Side-chain edits in an antibody Fv modelled against acyl carrier protein

The starting design is an antibody Fv that sits against a largely helical face of acyl carrier protein from Enterobacteriaceae. All structures are models, and every effect on binding is a computed judgement of the predicted interface, not a measurement.

Target sequence: MSVDDVKKSVFEILSEAKDIEISAINDDLLIEQLELDSLDLVEVVVMAKKKFGVTIVAEDFKDCVTVGHLCDIISKKKV

Starting design: VH: EVQLVESGGGLMRPGGSLKLSCAASGFTISEYLMSWVRQTPEKRLEWVAYIFRRKDLTYYADTEKGRFTISRDNAKNTLYLQLSSLKIEDTAMYYCVRDAYWDDDEYYWGQGTSVTVSS VL: DIKMTQSPSSMYASLGERVTFTCKASQDIKNYVSWFQQRPGKSPKTLIYRTSNLADGVPSRFSGSGSGQDYSLTISSLEYEDMGVYFCLQGYQLPGTFGGGTKLELK

Backbone model:
């Protein structure tokens, strides 16, 4: 899986979940600023499994501070 | 108070179709993770399908493999499960669930609707 | 999928006894465990979520504990209304998976 494909998919989820333009999203954006709840993160988990075949669990997010970290969780998972 | 009331179950032949409904009250179903869970005659509980808050994002158990469709009508605050190509092993009590997956909260269950598939 | 193993499949206990149900996960599930009670002829009802949090309206005689792969539900003093089947569920990874249940019978 490519890092760019992961970023595109994550940004689209966040854009739709929080009704913000994709252009306002970048790797350095803080997860806290987006006010994501657990169900928003579960949607990322479902996309990762369906699109990239990776399994993500709640513990994978424990050190996730930025949108870049969120993308890295998916990109670094083995299928 | 949270209430979930299922309906639409019945006796079917293999290969048939059936649409289950779940009327929700006390909360807005589009704001939560909703699921269908079934209980087999052997009393085993198995999840069947999830529907998420946004844009009909759905997730299905591998065993039903495209035969079932979860959906909702936000205006009616109602969740659906379309069962198609029914098999004898689909015989179960079907429960509508306000799912708490990663939430720090409890699961809420309906009363169930019975589906029996026999030849 | 994560397997949840409950044993035994049934047990007998007398009123007033302390009863403990156990559930073992096939991997560490980080305390994402819920417990459900199903009374005869009824739908499941949540007793415990996130290992040890008592669901609303559940009597304080119920408690949950555990970590890693091993989790327990305890009834401190069994009452007649506690008869039924008890299930555990992991909510750690999709899909959620249930234990096979333990039937509690009085006597």
């Amino acid at each position: 899986m490519s890092v760019d494909d992961v970023k595109k998919s994550v940004f689209e989820i966040l854009s739709e979940a929080k009704d913000i333009e994709i252009s306002a999203i970048n790797d350095d954006l803080l997860i806290e600023q987006l006010e994501l709840d657990s169900l928003d993160l579960v949607e990322v988990v479902v996309m990762a499994k369906k699109k990239f075949g990776v399994t993500i669990v709640a513990e994978d997010f424990k050190d996730c501070v930025t949108v870049g970290h969120l993308c890295d969780i998916i990109s670094k998972k083995k299928v | 108070e949270v209430q979930l009331v299922e309906s639409g179950g019945g006796l079917m032949r293999p290969g048939g179709s059936l649409k289950l409904s779940c009327a929700a009250s006390g909360f807005t179903i589009s704001e939560y993770l909703m699921s269908w869970v079934r209980q087999t005659p052997e009393k085993r509980l198995e999840w069947v399908a999830y529907i998420f808050r946004r844009k009909d994002l759905t997730y299905y158990a591998d065993t039903e493999k495209g035969r079932f469709t979860i959906s909702r009508d936000n205006a009616k605050n109602t969740l659906y499960l379309q069962l198609s190509s029914l098999k004898i092993e689909d015989t179960a009590m079907y429960y509508c669930v306000r799912d708490a997956y990663w939430d720090d909260d409890e699961y809420y269950w309906g009363q169930g609707t019975s589906v029996t598939v026999s030849s | 999928d994560i397997k949840m193993t409950q044993s035994p499949s049934s047990m007998y206990a007398s009123l007033g006894e302390r009863v403990t149900f156990t559930c073992k996960a096939s991997q560490d599930i980080k305390n994402y465990v819920s417990w459900f009670q199903q009374r005869p002829g009824k739908s499941p009802k949540t007793l415990i979520y996130r290992t040890s949090n008592l669901a609303d309206g559940v009597p304080s005689r119920f408690s949950g504990s555990g970590s890693g792969q091993d989790y327990s539900l305890t009834i401190s003093s069994l009452e007649y209304e506690d008869m039924g089947v008890y299930f555990c569920l992991q909510g750690y990874q999709l899909p959620g998976t249930f234990g096979g249940g333990t039937k509690l019978e009085l006597k």

Binder residues are marked HC (heavy chain) or LC (light chain), and unmarked residues belong to the target. Numbering is sequential along each chain. CDR-H2 lies across Val42, Glu43 and Val46, with HC Arg53 forming salt bridges to Asp37 and Asp40. CDR-H3 covers a hydrophobic patch around Val42, and the light chain meets the stretch from Lys49 to Glu59. Each mutant is built on and compared with the best design so far, the incumbent.

1. HC Leu57Phe/Asp103Gly. HC Leu57 rests on Glu43 and Val46, while HC Asp103 hydrogen-bonds to Ser38 and touches Leu39. Predicted affinity falls, and both edits are dropped. The phenylalanine extends to Met47, but the glycine loses hold of the target. Lost contact or a looser CDR-H3 may outweigh the added packing, though the edits are not separated.

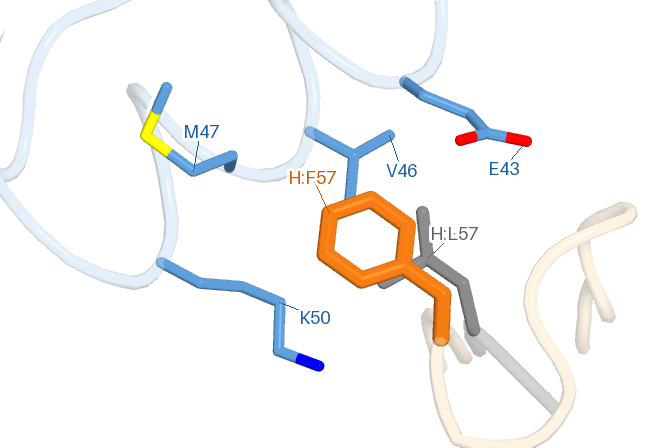
HC Leu57Phe beside target Glu43, Val46, Met47 and Lys50, with the old side chain gray, the new one orange and target residues blue. The close-ups each come from a single predicted structure, whose polar contacts are dashed; some don't hold up in repeat predictions, and the text doesn't count them.

2. HC Tyr101Phe. The tyrosine lies against Val42. Computed binding goes up, and this mutant becomes the incumbent. Phenylalanine keeps that contact, although HC Asp103 releases Ser38 and Leu39. A ring without a hydroxyl probably suits this nonpolar surface better.

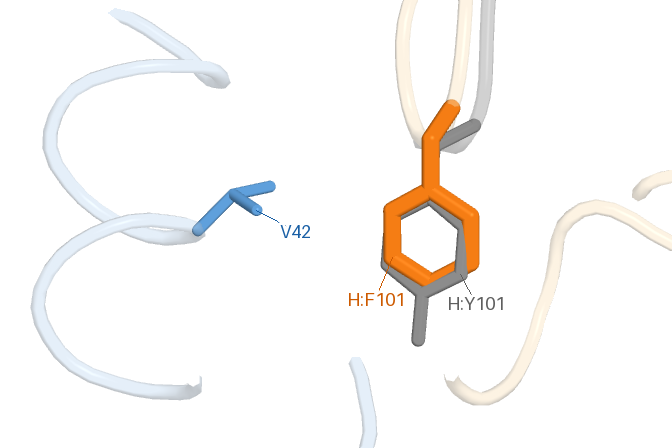
HC Tyr101Phe with target Val42.

3. HC Phe101Leu with LC Tyr32Phe. The original rings touch Val42 and Ala58, respectively. The calculation strongly disfavors the pair, so neither is kept. Both replacements retain their partners, HC Asp103 regains its bond to Ser38, and LC Gln93 leaves Thr55. These small changes do not explain so large a drop.

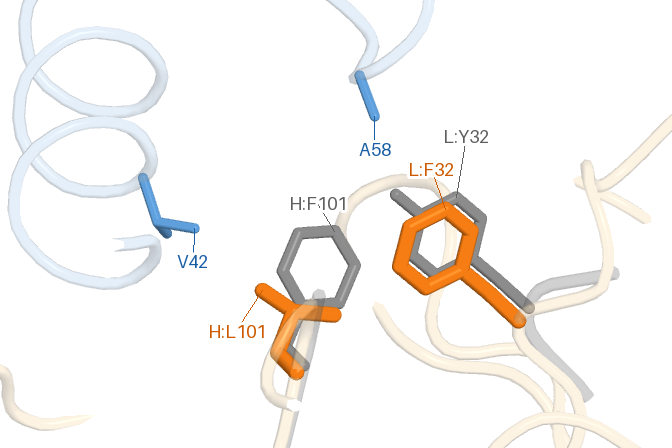
HC Phe101Leu and LC Tyr32Phe with target Val42 and Ala58.

4. HC Arg54Tyr/Tyr59Phe. HC Arg54 forms a salt bridge with Glu16 and a backbone hydrogen bond with Glu43, and HC Tyr59 touches Val46. Computed binding goes down, leaving the incumbent in place. The new tyrosine spreads over Glu12, Ile13, Glu16 and Glu43 and keeps the backbone bond, while the phenylalanine stays on Val46. Removing a positive charge among glutamates is a plausible cost, even though HC Arg53 gains a salt bridge to Glu43.

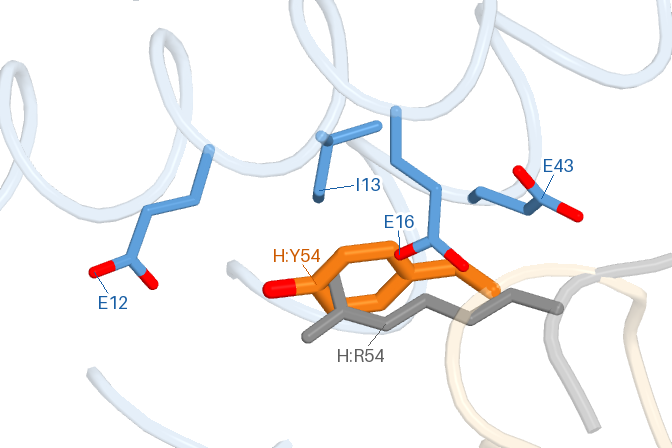
HC Arg54Tyr with target Glu12, Ile13, Glu16 and Glu43.

5. HC Phe52Thr/Lys55Leu. HC Phe52 covers Val42, Glu43 and Val46, whereas HC Lys55 has no lasting partner. Predicted affinity rises, and both edits are carried forward. The threonine hydrogen-bonds to Glu43 and still touches Val46, and the leucine reaches Ile13 and Glu16. Around them, HC Leu33 meets Val42, HC Leu57 moves to Met47, and HC Arg54 trades its Glu16 salt bridge for contact with Ala17. A polar partner for Glu43 and nonpolar cover for Ile13 could each contribute.

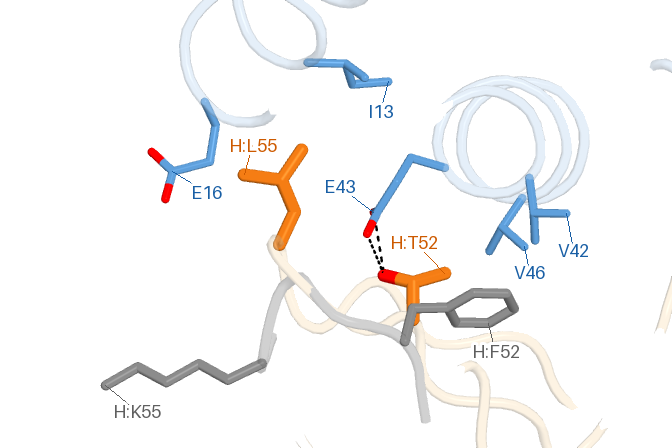
HC Phe52Thr/Lys55Leu with target Ile13, Glu16, Val42, Glu43 and Val46.

6. HC Leu55Gly. The leucine sits against Ile13 and Glu16. The mutant is disfavored by the calculation, and leucine stays. Glycine makes no persistent contact, and HC Arg53 and HC Arg54 both lose their backbone bonds to Glu43. This suggests that the leucine steadies the loop as well as covering the target.

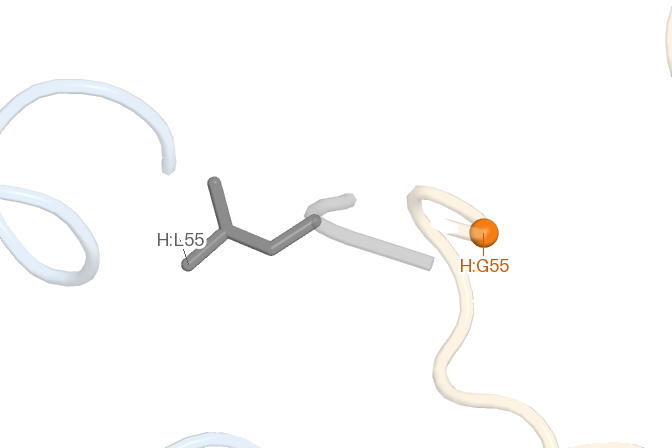
HC Leu55Gly, with the old binder superposed on the new pose.

7. HC Trp102Leu with LC Gly96Tyr. The tryptophan spans Leu41, Val42, Val45, Ile56, Val57, Ala58 and Phe61, while LC Gly96 is clear of the target. Predicted affinity falls sharply, and the pair is discarded. The leucine reaches only Ala58, the tyrosine finds no partner, and HC Asp103 loses its bond to Ser38. The lost packing is conspicuous, but a bulky ring replacing glycine could also distort the neighboring loops, so neither edit can be singled out.

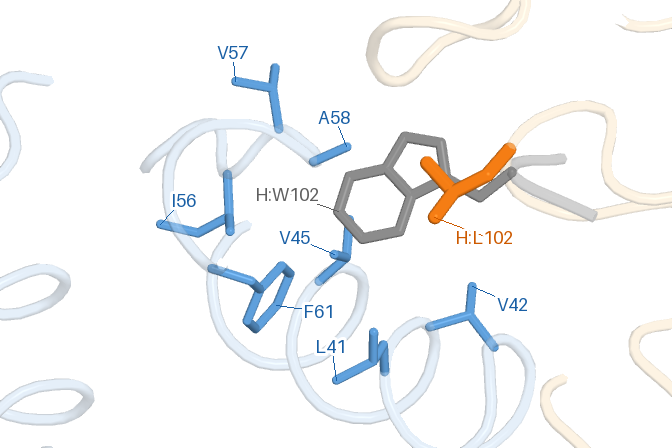
HC Trp102Leu with target Leu41, Val42, Val45, Ile56, Val57, Ala58 and Phe61.

8. HC Arg53Lys/Leu57Thr/Thr58His with LC Tyr32Phe. HC Arg53 bridges Asp37 and Asp40, HC Leu57 touches Met47, HC Thr58 hydrogen-bonds to Lys50, and LC Tyr32 meets Ala58. Computed binding goes down, and the incumbent stands. The lysine pairs with Asp40 but not Asp37, and the threonine contacts Val46 instead of Met47. The histidine and phenylalanine keep their partners. Arginine's broad charged group may be better at spanning both aspartates, though any of these edits could share the cost.

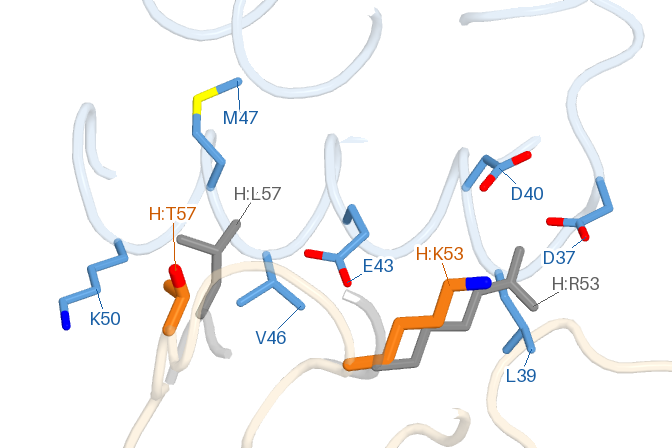
HC Arg53Lys/Leu57Thr with target Asp37, Asp40, Val46 and Met47.

9. LC Lys30Ser. The lysine lies against Glu59. Predicted affinity is essentially unchanged, and the edit is not adopted. Serine hydrogen-bonds to the same glutamate, apparently an even exchange.

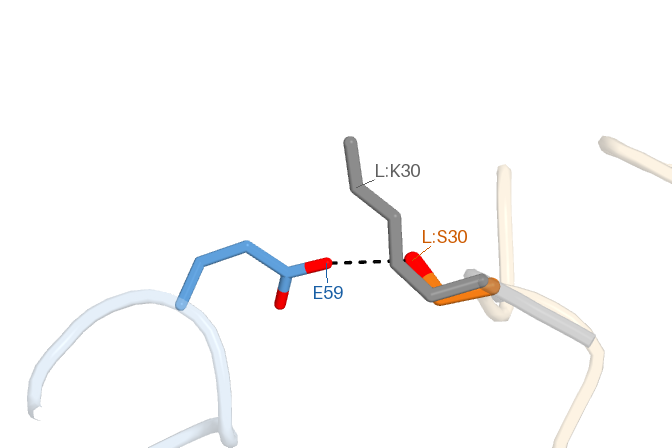
LC Lys30Ser with target Glu59.

10. HC Leu55Ile/Thr58Arg/Phe101Thr with LC Leu94Gly. HC Leu55 touches Ile13 and Glu16, HC Thr58 bonds to Lys50, and HC Phe101 grazes Val42 and Val45. LC Leu94 rests on Val45 and Val46, with a backbone bond to Lys49. Computed binding goes down steeply, and no edit is retained. The modelled placement is too uncertain to assign new contacts. Stripping away nonpolar bulk and putting arginine near Lys50 are both possible causes.

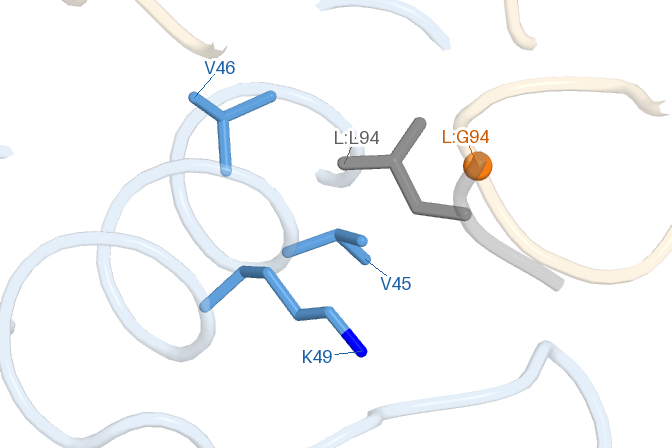
LC Leu94Gly with target Val45, Val46 and Lys49, the mutant superposed on the earlier design's pose.

11. HC Ile29Val/Asp56Ser/Trp102Leu with LC Gly91Ser. Only the tryptophan engages the target, across the patch running from Leu41 to Phe61. The calculation favors this mutant, which becomes the incumbent with all its edits. HC Leu102 touches just Val42 and Ala58, and the other replacements remain out of contact. HC Leu55 adds Glu43, and HC Asp103 nestles against Ser38. The contacts do not readily explain the gain, which might reflect loop shape or less negative charge near an acidic target. The tryptophan is evidently dispensable here, casting suspicion on LC Gly96Tyr in mutant 7.

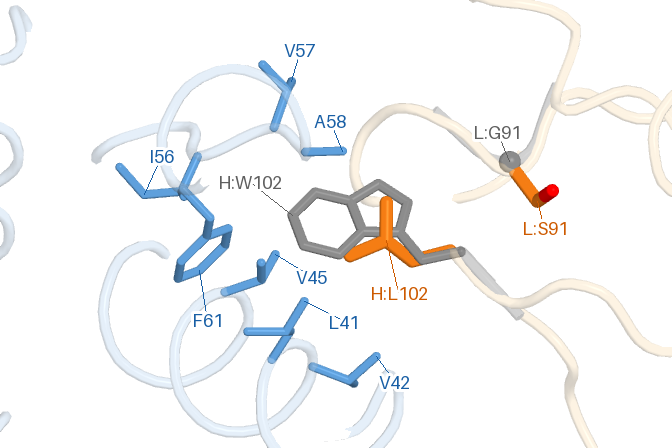
HC Trp102Leu and LC Gly91Ser with target Leu41, Val42, Val45, Val57, Ala58 and Phe61.

12. HC Thr52Phe. The threonine hydrogen-bonds to Glu43 and touches Val46. Predicted affinity falls markedly, so threonine remains. The pose shifts, with the ring lying on Leu39, Val42 and Glu43, while HC Arg53 loses Leu39 and its backbone bond to Glu43. The ring cannot supply the hydroxyl's bond and is probably too large for this arrangement, which supports a role for threonine in mutant 5.

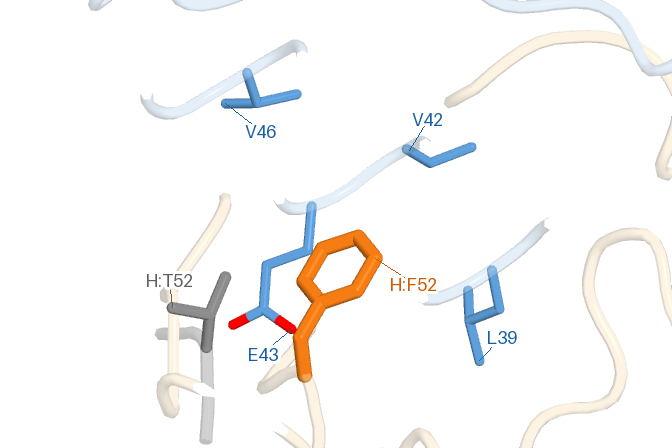
HC Thr52Phe with target Leu39, Val42, Glu43 and Val46.

13. LC Leu94Ile. The leucine contacts Val45, Val46 and Lys49. Computed binding holds about level, and the incumbent is retained. Isoleucine gives up Val46 but keeps the others, suggesting that either aliphatic shape serves.

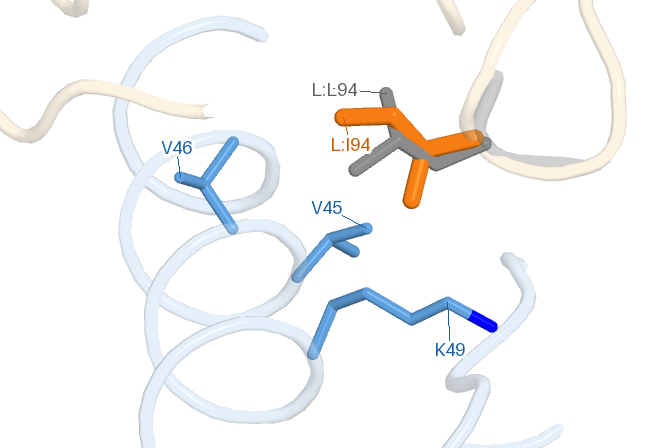
LC Leu94Ile with target Val45, Val46 and Lys49.

14. LC Lys30Ser. In the present incumbent, the lysine still touches Glu59. The calculation shows no real preference, and lysine is kept. Serine again bonds to Glu59, which LC Tyr92 now also touches. A positive charge seems unnecessary here.

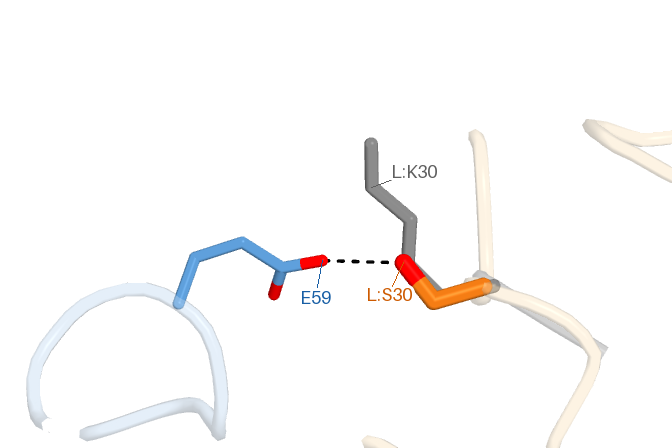
LC Lys30Ser with target Glu59.

15. HC Thr58Trp. The threonine holds Lys50 through backbone and side-chain hydrogen bonds. The edit is disfavored by the calculation and set aside. Tryptophan only brushes Lys50, HC Leu55 loses Glu16 and Glu43, and HC Leu57 leaves Met47. The large ring probably unseats CDR-H2 in addition to breaking those bonds.

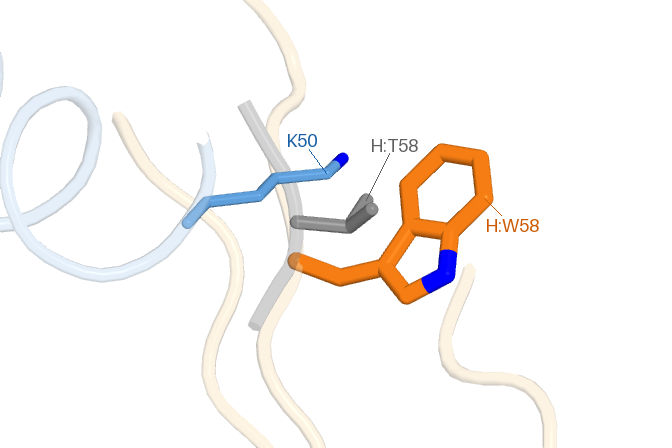
HC Thr58Trp with target Lys50.

The best design is mutant 11, which carries HC Ile29Val/Phe52Thr/Lys55Leu/Asp56Ser/Tyr101Phe/Trp102Leu and LC Gly91Ser. Its interface is modelled confidently, and its predicted binding is far better than that of the starting design.

Final design: VH: EVQLVESGGGLMRPGGSLKLSCAASGFTVSEYLMSWVRQTPEKRLEWVAYITRRLSLTYYADTEKGRFTISRDNAKNTLYLQLSSLKIEDTAMYYCVRDAFLDDDEYYWGQGTSVTVSS VL: DIKMTQSPSSMYASLGERVTFTCKASQDIKNYVSWFQQRPGKSPKTLIYRTSNLADGVPSRFSGSGSGQDYSLTISSLEYEDMGVYFCLQSYQLPGTFGGGTKLELK

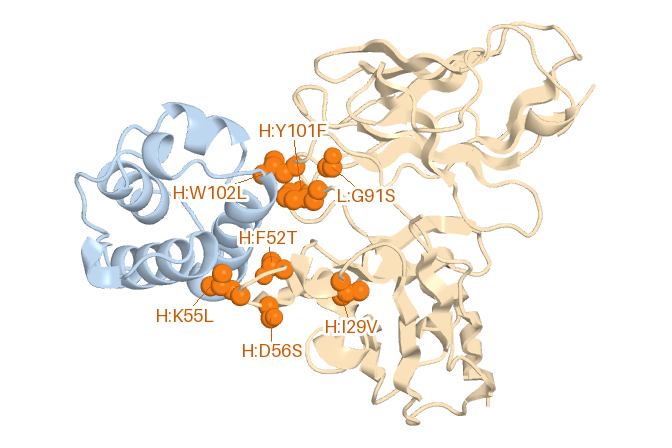
The final complex, with the target pale blue, the binder pale orange and side chains that differ from the start as orange spheres.

The predictions favor a closely fitted CDR-H2. Single edits support a small hydrogen-bonding threonine at HC 52 for Glu43, another at HC 58 for Lys50, and leucine at HC 55 over Ile13. Combined edits suggest, less firmly, keeping arginines at HC 53 and HC 54 by the acidic residues, and aspartate at HC 103 by Ser38. The surface around Val42, Val45 and Ala58 suits nonpolar side chains: phenylalanine at HC 101, leucine or isoleucine at LC 94, and leucine at HC 102, at least alongside its accompanying edits. LC 30 accepts lysine or serine. The calculations argue against bulky rings at HC 52 and HC 58, glycine at HC 55, and possibly tyrosine at LC 96.